# Mutating a minibinder against an Acidimicrobiaceae DUF4435 protein

The starting design was a 67-residue minibinder with three helices, set against a DUF4435 domain-containing protein from an Acidimicrobiaceae bacterium. All structures and binding outcomes here were predicted in silico, not measured.

Target sequence (possibly a single domain): MTTRRMPTAEGSSLEQESIHKPKLLLVEGREDLAVFQGLCDHWGLEDIQIMEMEGIKNLGARLDVLVRDPGFRTLRTLAVARDADDDAQRAFQSVRDALSKCPPLKTALPAKAGASVGDRPATAVFIVPDNTSLGNLETMLNETKAGDPIDACIDEFFACLGREAGIKLSGGRLDKARAHARIAASSNPARSVGHSLRASGMWDLDHEALTPAKTFLSGL

Starting design: QKLSRLQIAQIDKGLRKAIREAFLAKRGKKDDDDDDDDEDDEELDEEVDEFVNSPQGRRPMRMFRNR

Folding the sequences together gives this model.
């Protein structure tokens, strides 16, 4: 069949994107998609198709649909990116377990985050921010600007929230909140973290903090 | 330096997103939950708005603008 027809639901259907590039990266959500697409664009990586799974809980169901897509037979690489949150090894194992339950994928699974194994397709897993550290997408981006003079203003903003309202933030929530505050402090605030990758100078996209992501994406 | 009304609005919009994360933390929501209910939570947005317009919320907002 030379043309694929996406299924539609009566009265309110969403078009489901077909596999059309040799490499596929599954990401958790819309912001992840925008960020990883921005990184691929910055590094000139044009052969990676990025799809969201609409939440990590849907990874298994998403894989089941994708392995039945006609483009799957010619797919060279299937990759998954997931946030480490509070346990990078558990996050990796969760993705590996989902892959192991999908028959076309289970014969060659990566032993660790960052590794690519097998063929037709090869499989690979990236655990944000760097395969080993805790955190999320914003953890990775914030590190590219660590030590910037604006950090003192951002720190005082959250200290003031703590004093005035008893608000306590830590971990990934703090990283998300700090990224939003950094964007707010910029001369050209983007409307979202994903769009902020297009703002010159907002993030240092050549920073060594992004080397694990660059190595992963470039090696797919 | 004196900020324009547009600049103030952009700063306030970004800071509201930062405060929204704090209110999600108070609710015990996971920081990586991408469910649509977080994005369309009108109750959460009302709580953030009430805070930003309260005496407790005005001070940090004003402090950041004067950086």
């Amino acid at each position: 069949m030379t043309t694929r027809r996406m299924p539609t639901a009566e009265g309110s259907s969403l078009e489901q994107e077909s596999i059309h590039k040799p490499k596929l990266l599954l990401v958790e959500g819309r912001e992840d998609l925008a960020v990883f697409q921005g990184l691929c664009d910055h590094w000139g990586l044009e052969d990676i198709q990025i799809m969201e799974m609409e939440g990590i809980k849907n990874l298994g169901a998403r894989l089941d649909v994708l392995v039945r897509d006609p483009g799957f037979r010619t797919l060279r690489t299937l990759a998954v990116a997931r946030d480490a949150d509070d346990d990078a090894q558990r996050a990796f194992q969760s993705v590996r377990d989902a892959l192991s339950k999908c028959p076309p994928l289970k014969t060659a699974l990566p032993a660790k985050a960052g590794a690519s194994v097998g063929d037709r397709p090869a499989t690979a897993v990236f655990i944000v921010p760097d395969n080993t550290s805790l955190g999320n997408l914003e953890t990775m981006l914030n590190e590219t600007k660590a030590g910037d003079p604006i950090d003192a203003c951002i720190d005082e903003f959250f200290a003031c929230l703590g004093r005035e309202a008893g608000i306590k933030l830590s971990g990934g929530r703090l990283d998300k909140a700090r990224a939003h505050a950094r964007i707010a402090a910029s001369s050209n605030p983007a409307r979202s973290v994903g769009h902020s990758l297009r703002a010159s100078g907002m993030w240092d996209l050549d920073h060594e903090a992004l080397t694990p992501a660059k190595t992963f994406l470039s090696g797919l | 330096q004196k900020l324009s009304r547009l600049q103030i609005a952009q700063i306030d919009k970004g800071l509201r997103k930062a405060i929204r994360e704090a209110f999600l933390a108070k609710r015990g929501k996971k920081d990586d939950d991408d469910d649509d209910d977080d994005e369309d939570d009108e109750e959460l947005d009302e709580e953030v708005d009430e805070f930003v317009n309260s005496p407790q919320g005005r001070r940090p907002m004003r402090m950041f603008r004067n950086r």

Residues numbered above 67 belong to the target, and the rest to the binder unless stated otherwise. Helices 1 and 3 covered a largely hydrophobic patch around F157, L161 and A184, joined by F51 from helix 2. E21 formed a salt bridge with R173, and R59 with E164. An acidic loop ran past D85. This design served as the first lead.

## L24F, D32F, F64L

With L24F, D32F and F64L, predicted binding was far worse than that of the current lead. F24 still lay against R173, while F32 removed a like-charge pairing with D85 and touched D86. L64 kept I154 and F157 and gained C153 and A181, but lost A185. The backbone hydrogen bonds from K29 and K30 to R173 disappeared, perhaps outweighing the gains.

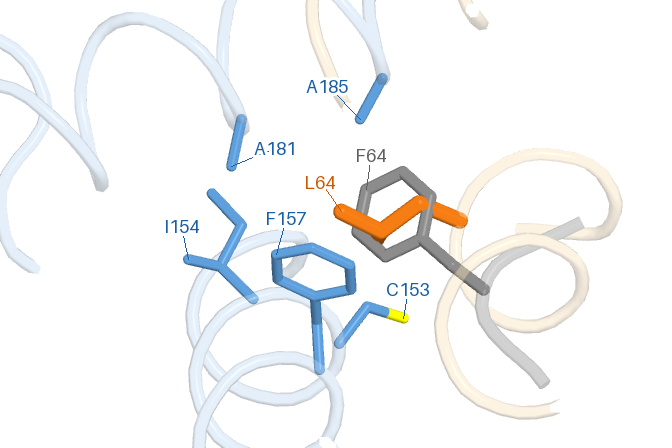
F64L beside target C153, I154, F157, A181 and A185, with the old side chain gray, the new one orange and target residues blue. Dashes in these pictures mark polar contacts in a single prediction; a bond that most other predictions lack is treated as absent in the text.

## L15S, D31L, F51Y

The L15S, D31L, F51Y candidate was predicted to be severely impaired, and it had no reliable pose. L15 had covered F157, A181 and A184, a nonpolar surface that small, polar serine probably suits poorly. D31 had touched G172 and K176, and F51 had met L161, A165 and I167, so any of the three could have contributed.

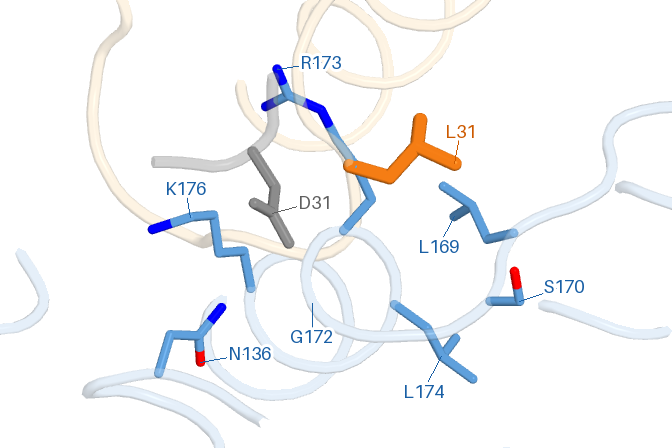
D31L overlaid on the earlier pose, near target N136, G172, R173 and K176.

## L24K, M61F

With L24K and M61F applied, binding was expected to weaken sharply. The candidate could not be placed with confidence. L24 had rested on R173, where lysine might bring charge repulsion, while M61 in helix 3 had only grazed F157.

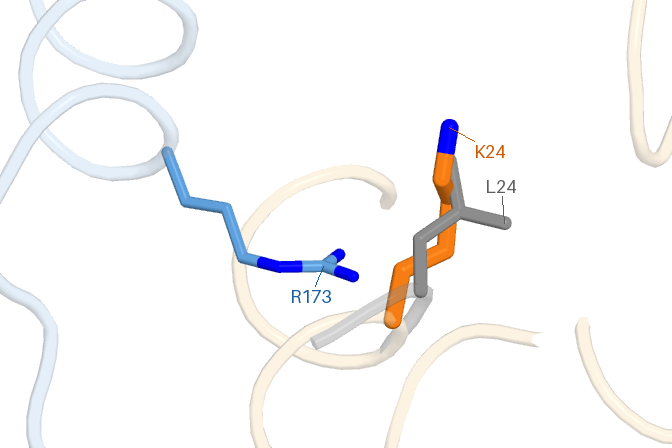
L24K beside target R173.

## E21V, F51L, Q56P

Predicted affinity after E21V, F51L and Q56P was badly compromised, and no dependable pose emerged. Valine could not keep the E21 salt bridge to R173, and leucine shrank the side chain facing L161. Proline, replacing a glutamine that touched E164, may also have disturbed helix 3.

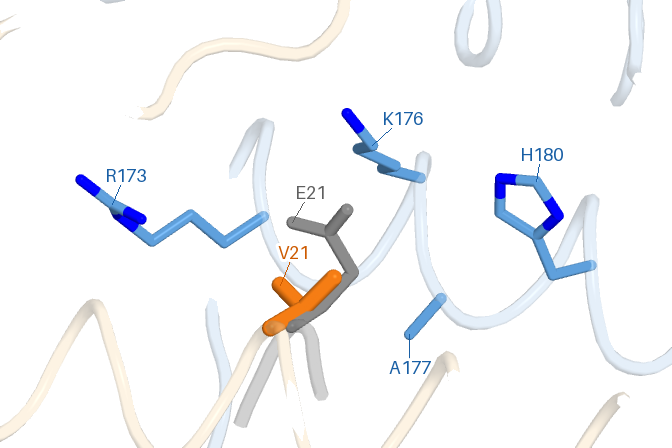
E21V beside target R173, K176, A177 and H180.

## A18D, F23Y

Upon A18D and F23Y, the complex was predicted to form far less readily, with its geometry left uncertain. A18 had fitted against F158 and A177, where burying a carboxylate would probably be costly. F23 had only brushed I167.

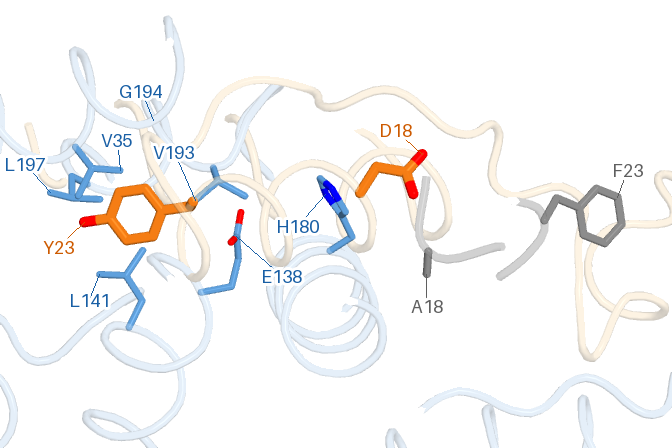
A18D and F23Y overlaid on the earlier pose, with target residues including E138, L141, H180 and V193.

## A18Q, F51I

The predicted effect of A18Q and F51I was a large reduction in binding. No trustworthy pose was found. Like aspartate, glutamine is larger and more polar than alanine, suggesting a tight, nonpolar site at position 18. However, F51I also removed the ring against L161, A165 and I167.

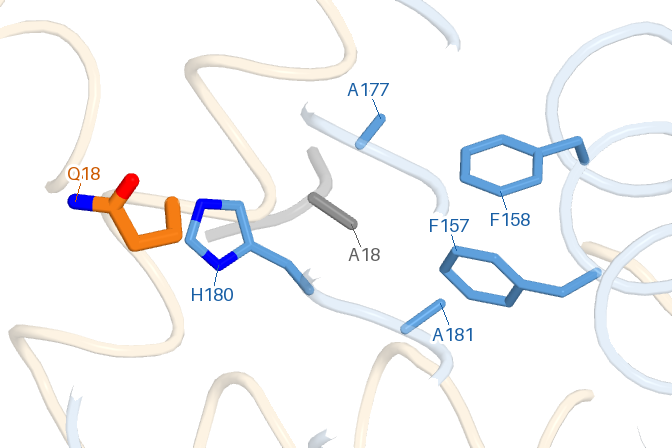
A18Q overlaid on the earlier pose, among target F157, F158, A177, H180 and A181.

## F64Q, R67M

F64Q with R67M was predicted to bind far worse than the current lead and yielded no credible pose. Glutamine replaced an aromatic ring against I154, F157 and A185, probably a poor exchange on that hydrophobic surface. The terminal R67 had touched C153 and hydrogen-bonded to the A185 backbone, which a methionine side chain cannot do.

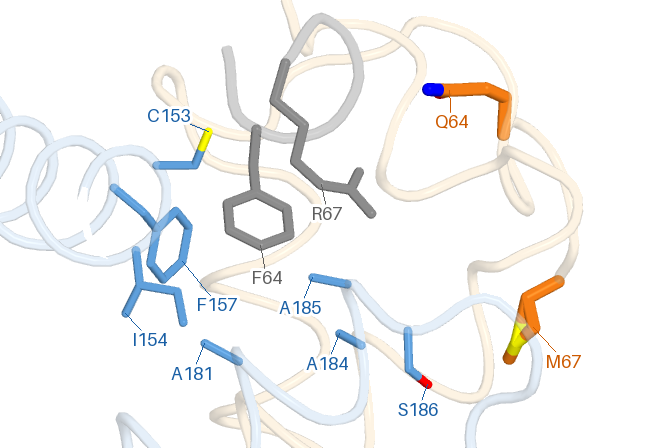
F64Q and R67M overlaid on the earlier pose, near target C153, I154, F157 and A185.

## Q56R, M63I

For predicted binding, the Q56R, M63I candidate was greatly improved. Q56 had simply leaned on E164, whereas R56 added a salt bridge and a hydrogen bond to its backbone. I63 kept E156 and C160 and also reached F157. Along helix 1, I11 and K13 picked up P189 and A190. Charge pairing and closer hydrophobic packing plausibly both helped, though neither mutation was tested alone. This candidate became the current lead.

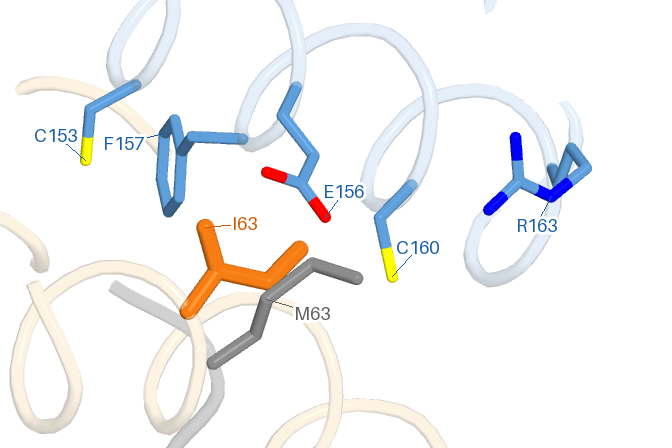
M63I beside target C153, E156, F157, C160 and R163.

## A22S, L24I, R56H

Applying A22S, L24I and R56H was expected to weaken binding greatly, and the pose became unreliable. Serine put a hydroxyl where A22 had met the nonpolar I167 and L169, and isoleucine changed the shape facing R173. Histidine, shorter than arginine and mostly neutral, probably could not sustain the E164 salt bridge.

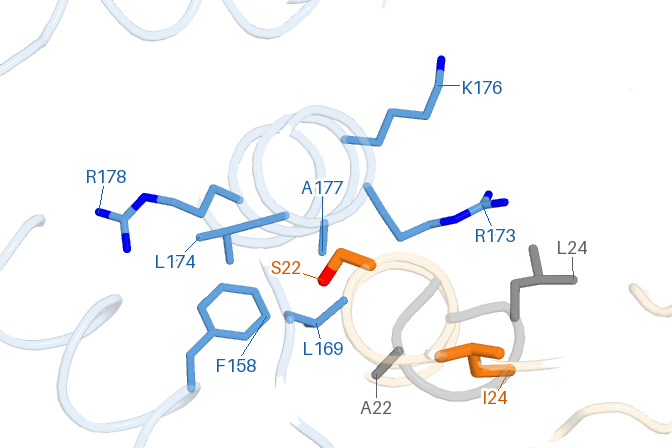
A22S and L24I overlaid on the earlier pose, near target F158, L169, R173 and A177.

## Q10A, R56N, I63Y

Computed affinity with Q10A, R56N and I63Y was heavily compromised, with no convincing placement. Alanine shortened the side chain touching P189, asparagine removed a charge facing E164, and tyrosine may have crowded E156, F157 and C160.

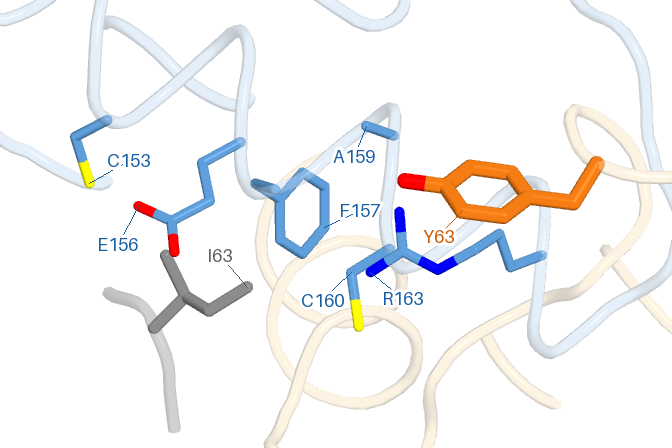
I63Y overlaid on the earlier pose, near target E156, F157, C160 and R163.

## A25H, F64Y, R65F

Upon A25H, F64Y and R65F, the complex was predicted to form more readily. A25 had scarcely reached L169 and R173, but H25 lay against both and S170, and hydrogen-bonded to the K168 backbone. Y64 retained most of the phenylalanine's contacts, losing I154 while adding a hydrogen bond to the A181 backbone. Position 65 made no lasting contact before or after. The new hydrogen bonds were a plausible source of the gain, and all three mutations were carried into the current lead.

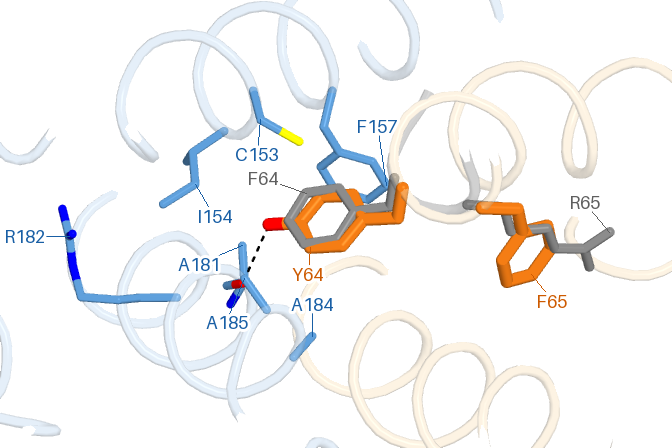
F64Y and R65F, with target C153, F157, A181, A184 and A185.

## E21Q, K29I, P60V

The predicted effect of E21Q, K29I and P60V was roughly neutral, so the lead stood. Q21 traded the R173 salt bridge for a hydrogen bond, suggesting that a charge was not essential there. I29 kept the backbone hydrogen bond to R173. V60 covered F157, C160 and L161 as proline had, and added E164.

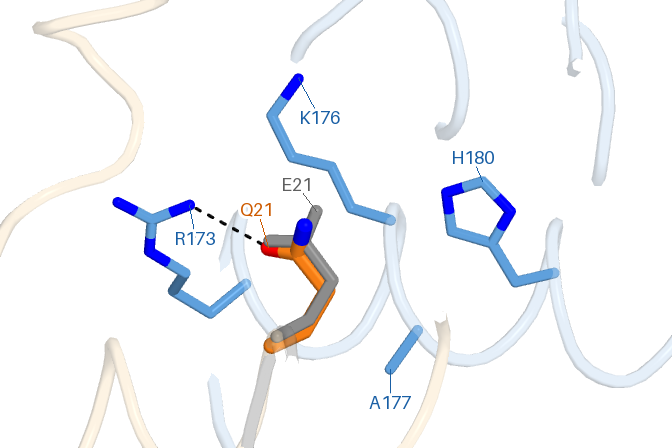
E21Q beside target R173, K176, A177 and H180.

## F23L, D31E, M61V

F23L, D31E and M61V together were predicted to bind far worse than the current lead, without a well-defined pose. F23 had rested on I167, while M61 hardly met the target. D31 had hydrogen-bonded to N136 and nestled against G172, R173 and K176, a fit that the longer glutamate may have upset.

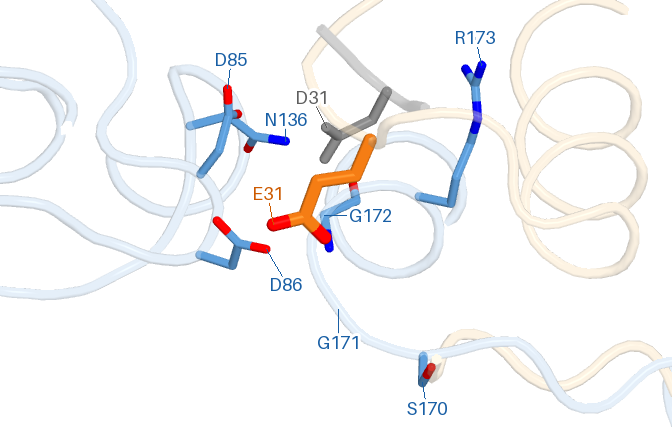
D31E overlaid on the earlier pose, near target D85, N136, G172 and R173.

## R16K, L24K

The R16K, L24K candidate was impaired in predicted binding. Neither residue at position 16 held a contact, while K24 lost the leucine's packing on R173, consistent with repulsion between positive charges. Other helix 1 contacts shifted too, with A18 losing A177 and A22 losing I167.

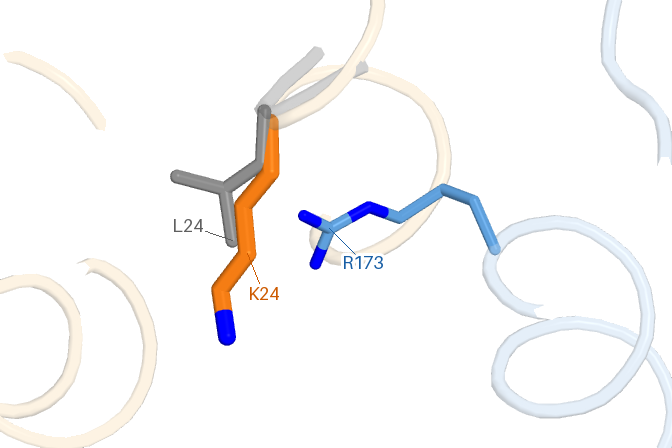
L24K next to target R173.

## Q10E, K30P, D33S

With Q10E, K30P and D33S applied, binding was expected to stay about the same, and the lead was retained. E10 touched P189 as glutamine had, and P30 preserved the backbone hydrogen bond to R173, which apparently did not require lysine. S33 only skimmed R173, where D33 had made no stable contact.

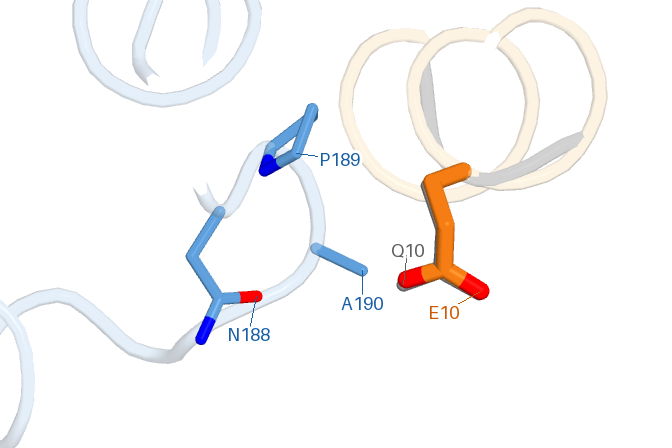
Q10E beside target N188, P189 and A190.

## E21V, A22Y, D36Q

Predicted affinity for E21V, A22Y and D36Q was strongly compromised. V21 touched R173, K176 and A177 but offered no polar partner for the arginine. Y22 still met I167 and L169, yet its bulk may have displaced its neighbors: F23 lost I167, L24 lost R173, and H25 exchanged its K168 hydrogen bond for one to R173. Position 36 moved from a faint contact with target K57 to an equally faint one with target R30.

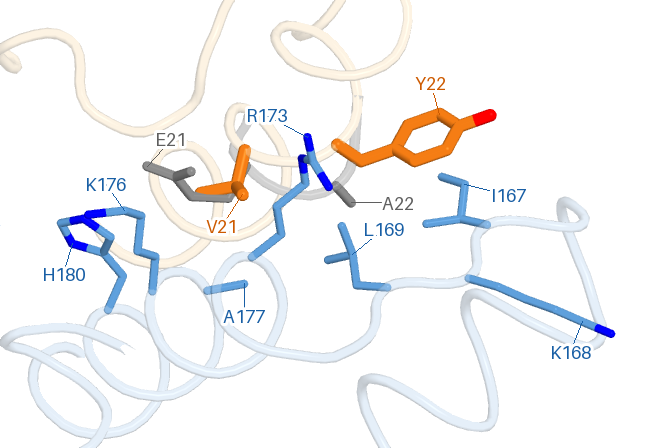
E21V and A22Y, with target I167, K168, L169, R173 and A177.

## The resulting design and what the target favors

The best design carried A25H, Q56R, M63I, F64Y and R65F. Its predicted binding was far better than the starting design's, and its interface was modelled with confidence.

Final design: QKLSRLQIAQIDKGLRKAIREAFLHKRGKKDDDDDDDDEDDEELDEEVDEFVNSPRGRRPMRIYFNR

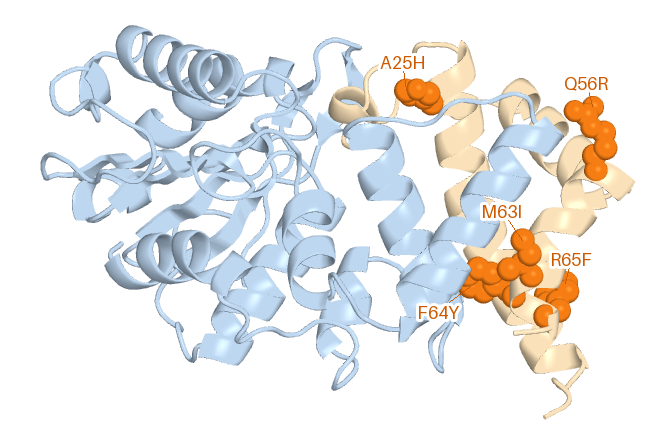
The final complex, with the target pale blue, the binder pale orange and side chains that differ from the start as orange spheres.

Because every candidate combined mutations, preferences at single positions remain inferences. The predictions favored hydrophobic coverage of the patch around F157 and L161 by L15, I19, F51, proline or valine at 60, and I63. They favored an aromatic ring at 64, with tyrosine also bonding to the A181 backbone, and small alanines at 18 and 22.

Around that core, the predictions favored arginine at 56 alongside R59 to pair with E164, and histidine at 25 to reach the K168 backbone. R173 was best served by glutamate or glutamine at 21, leucine at 24, and the backbone of residues 29 and 30, whose side chains tolerated change. Aspartate remained the supported choice at 31.

The predictions argued against larger or polar residues at 18 and 22, polar replacements at 15, glutamine or leucine at 64, valine at 21, lysine at 24, and giving up F51 or R56.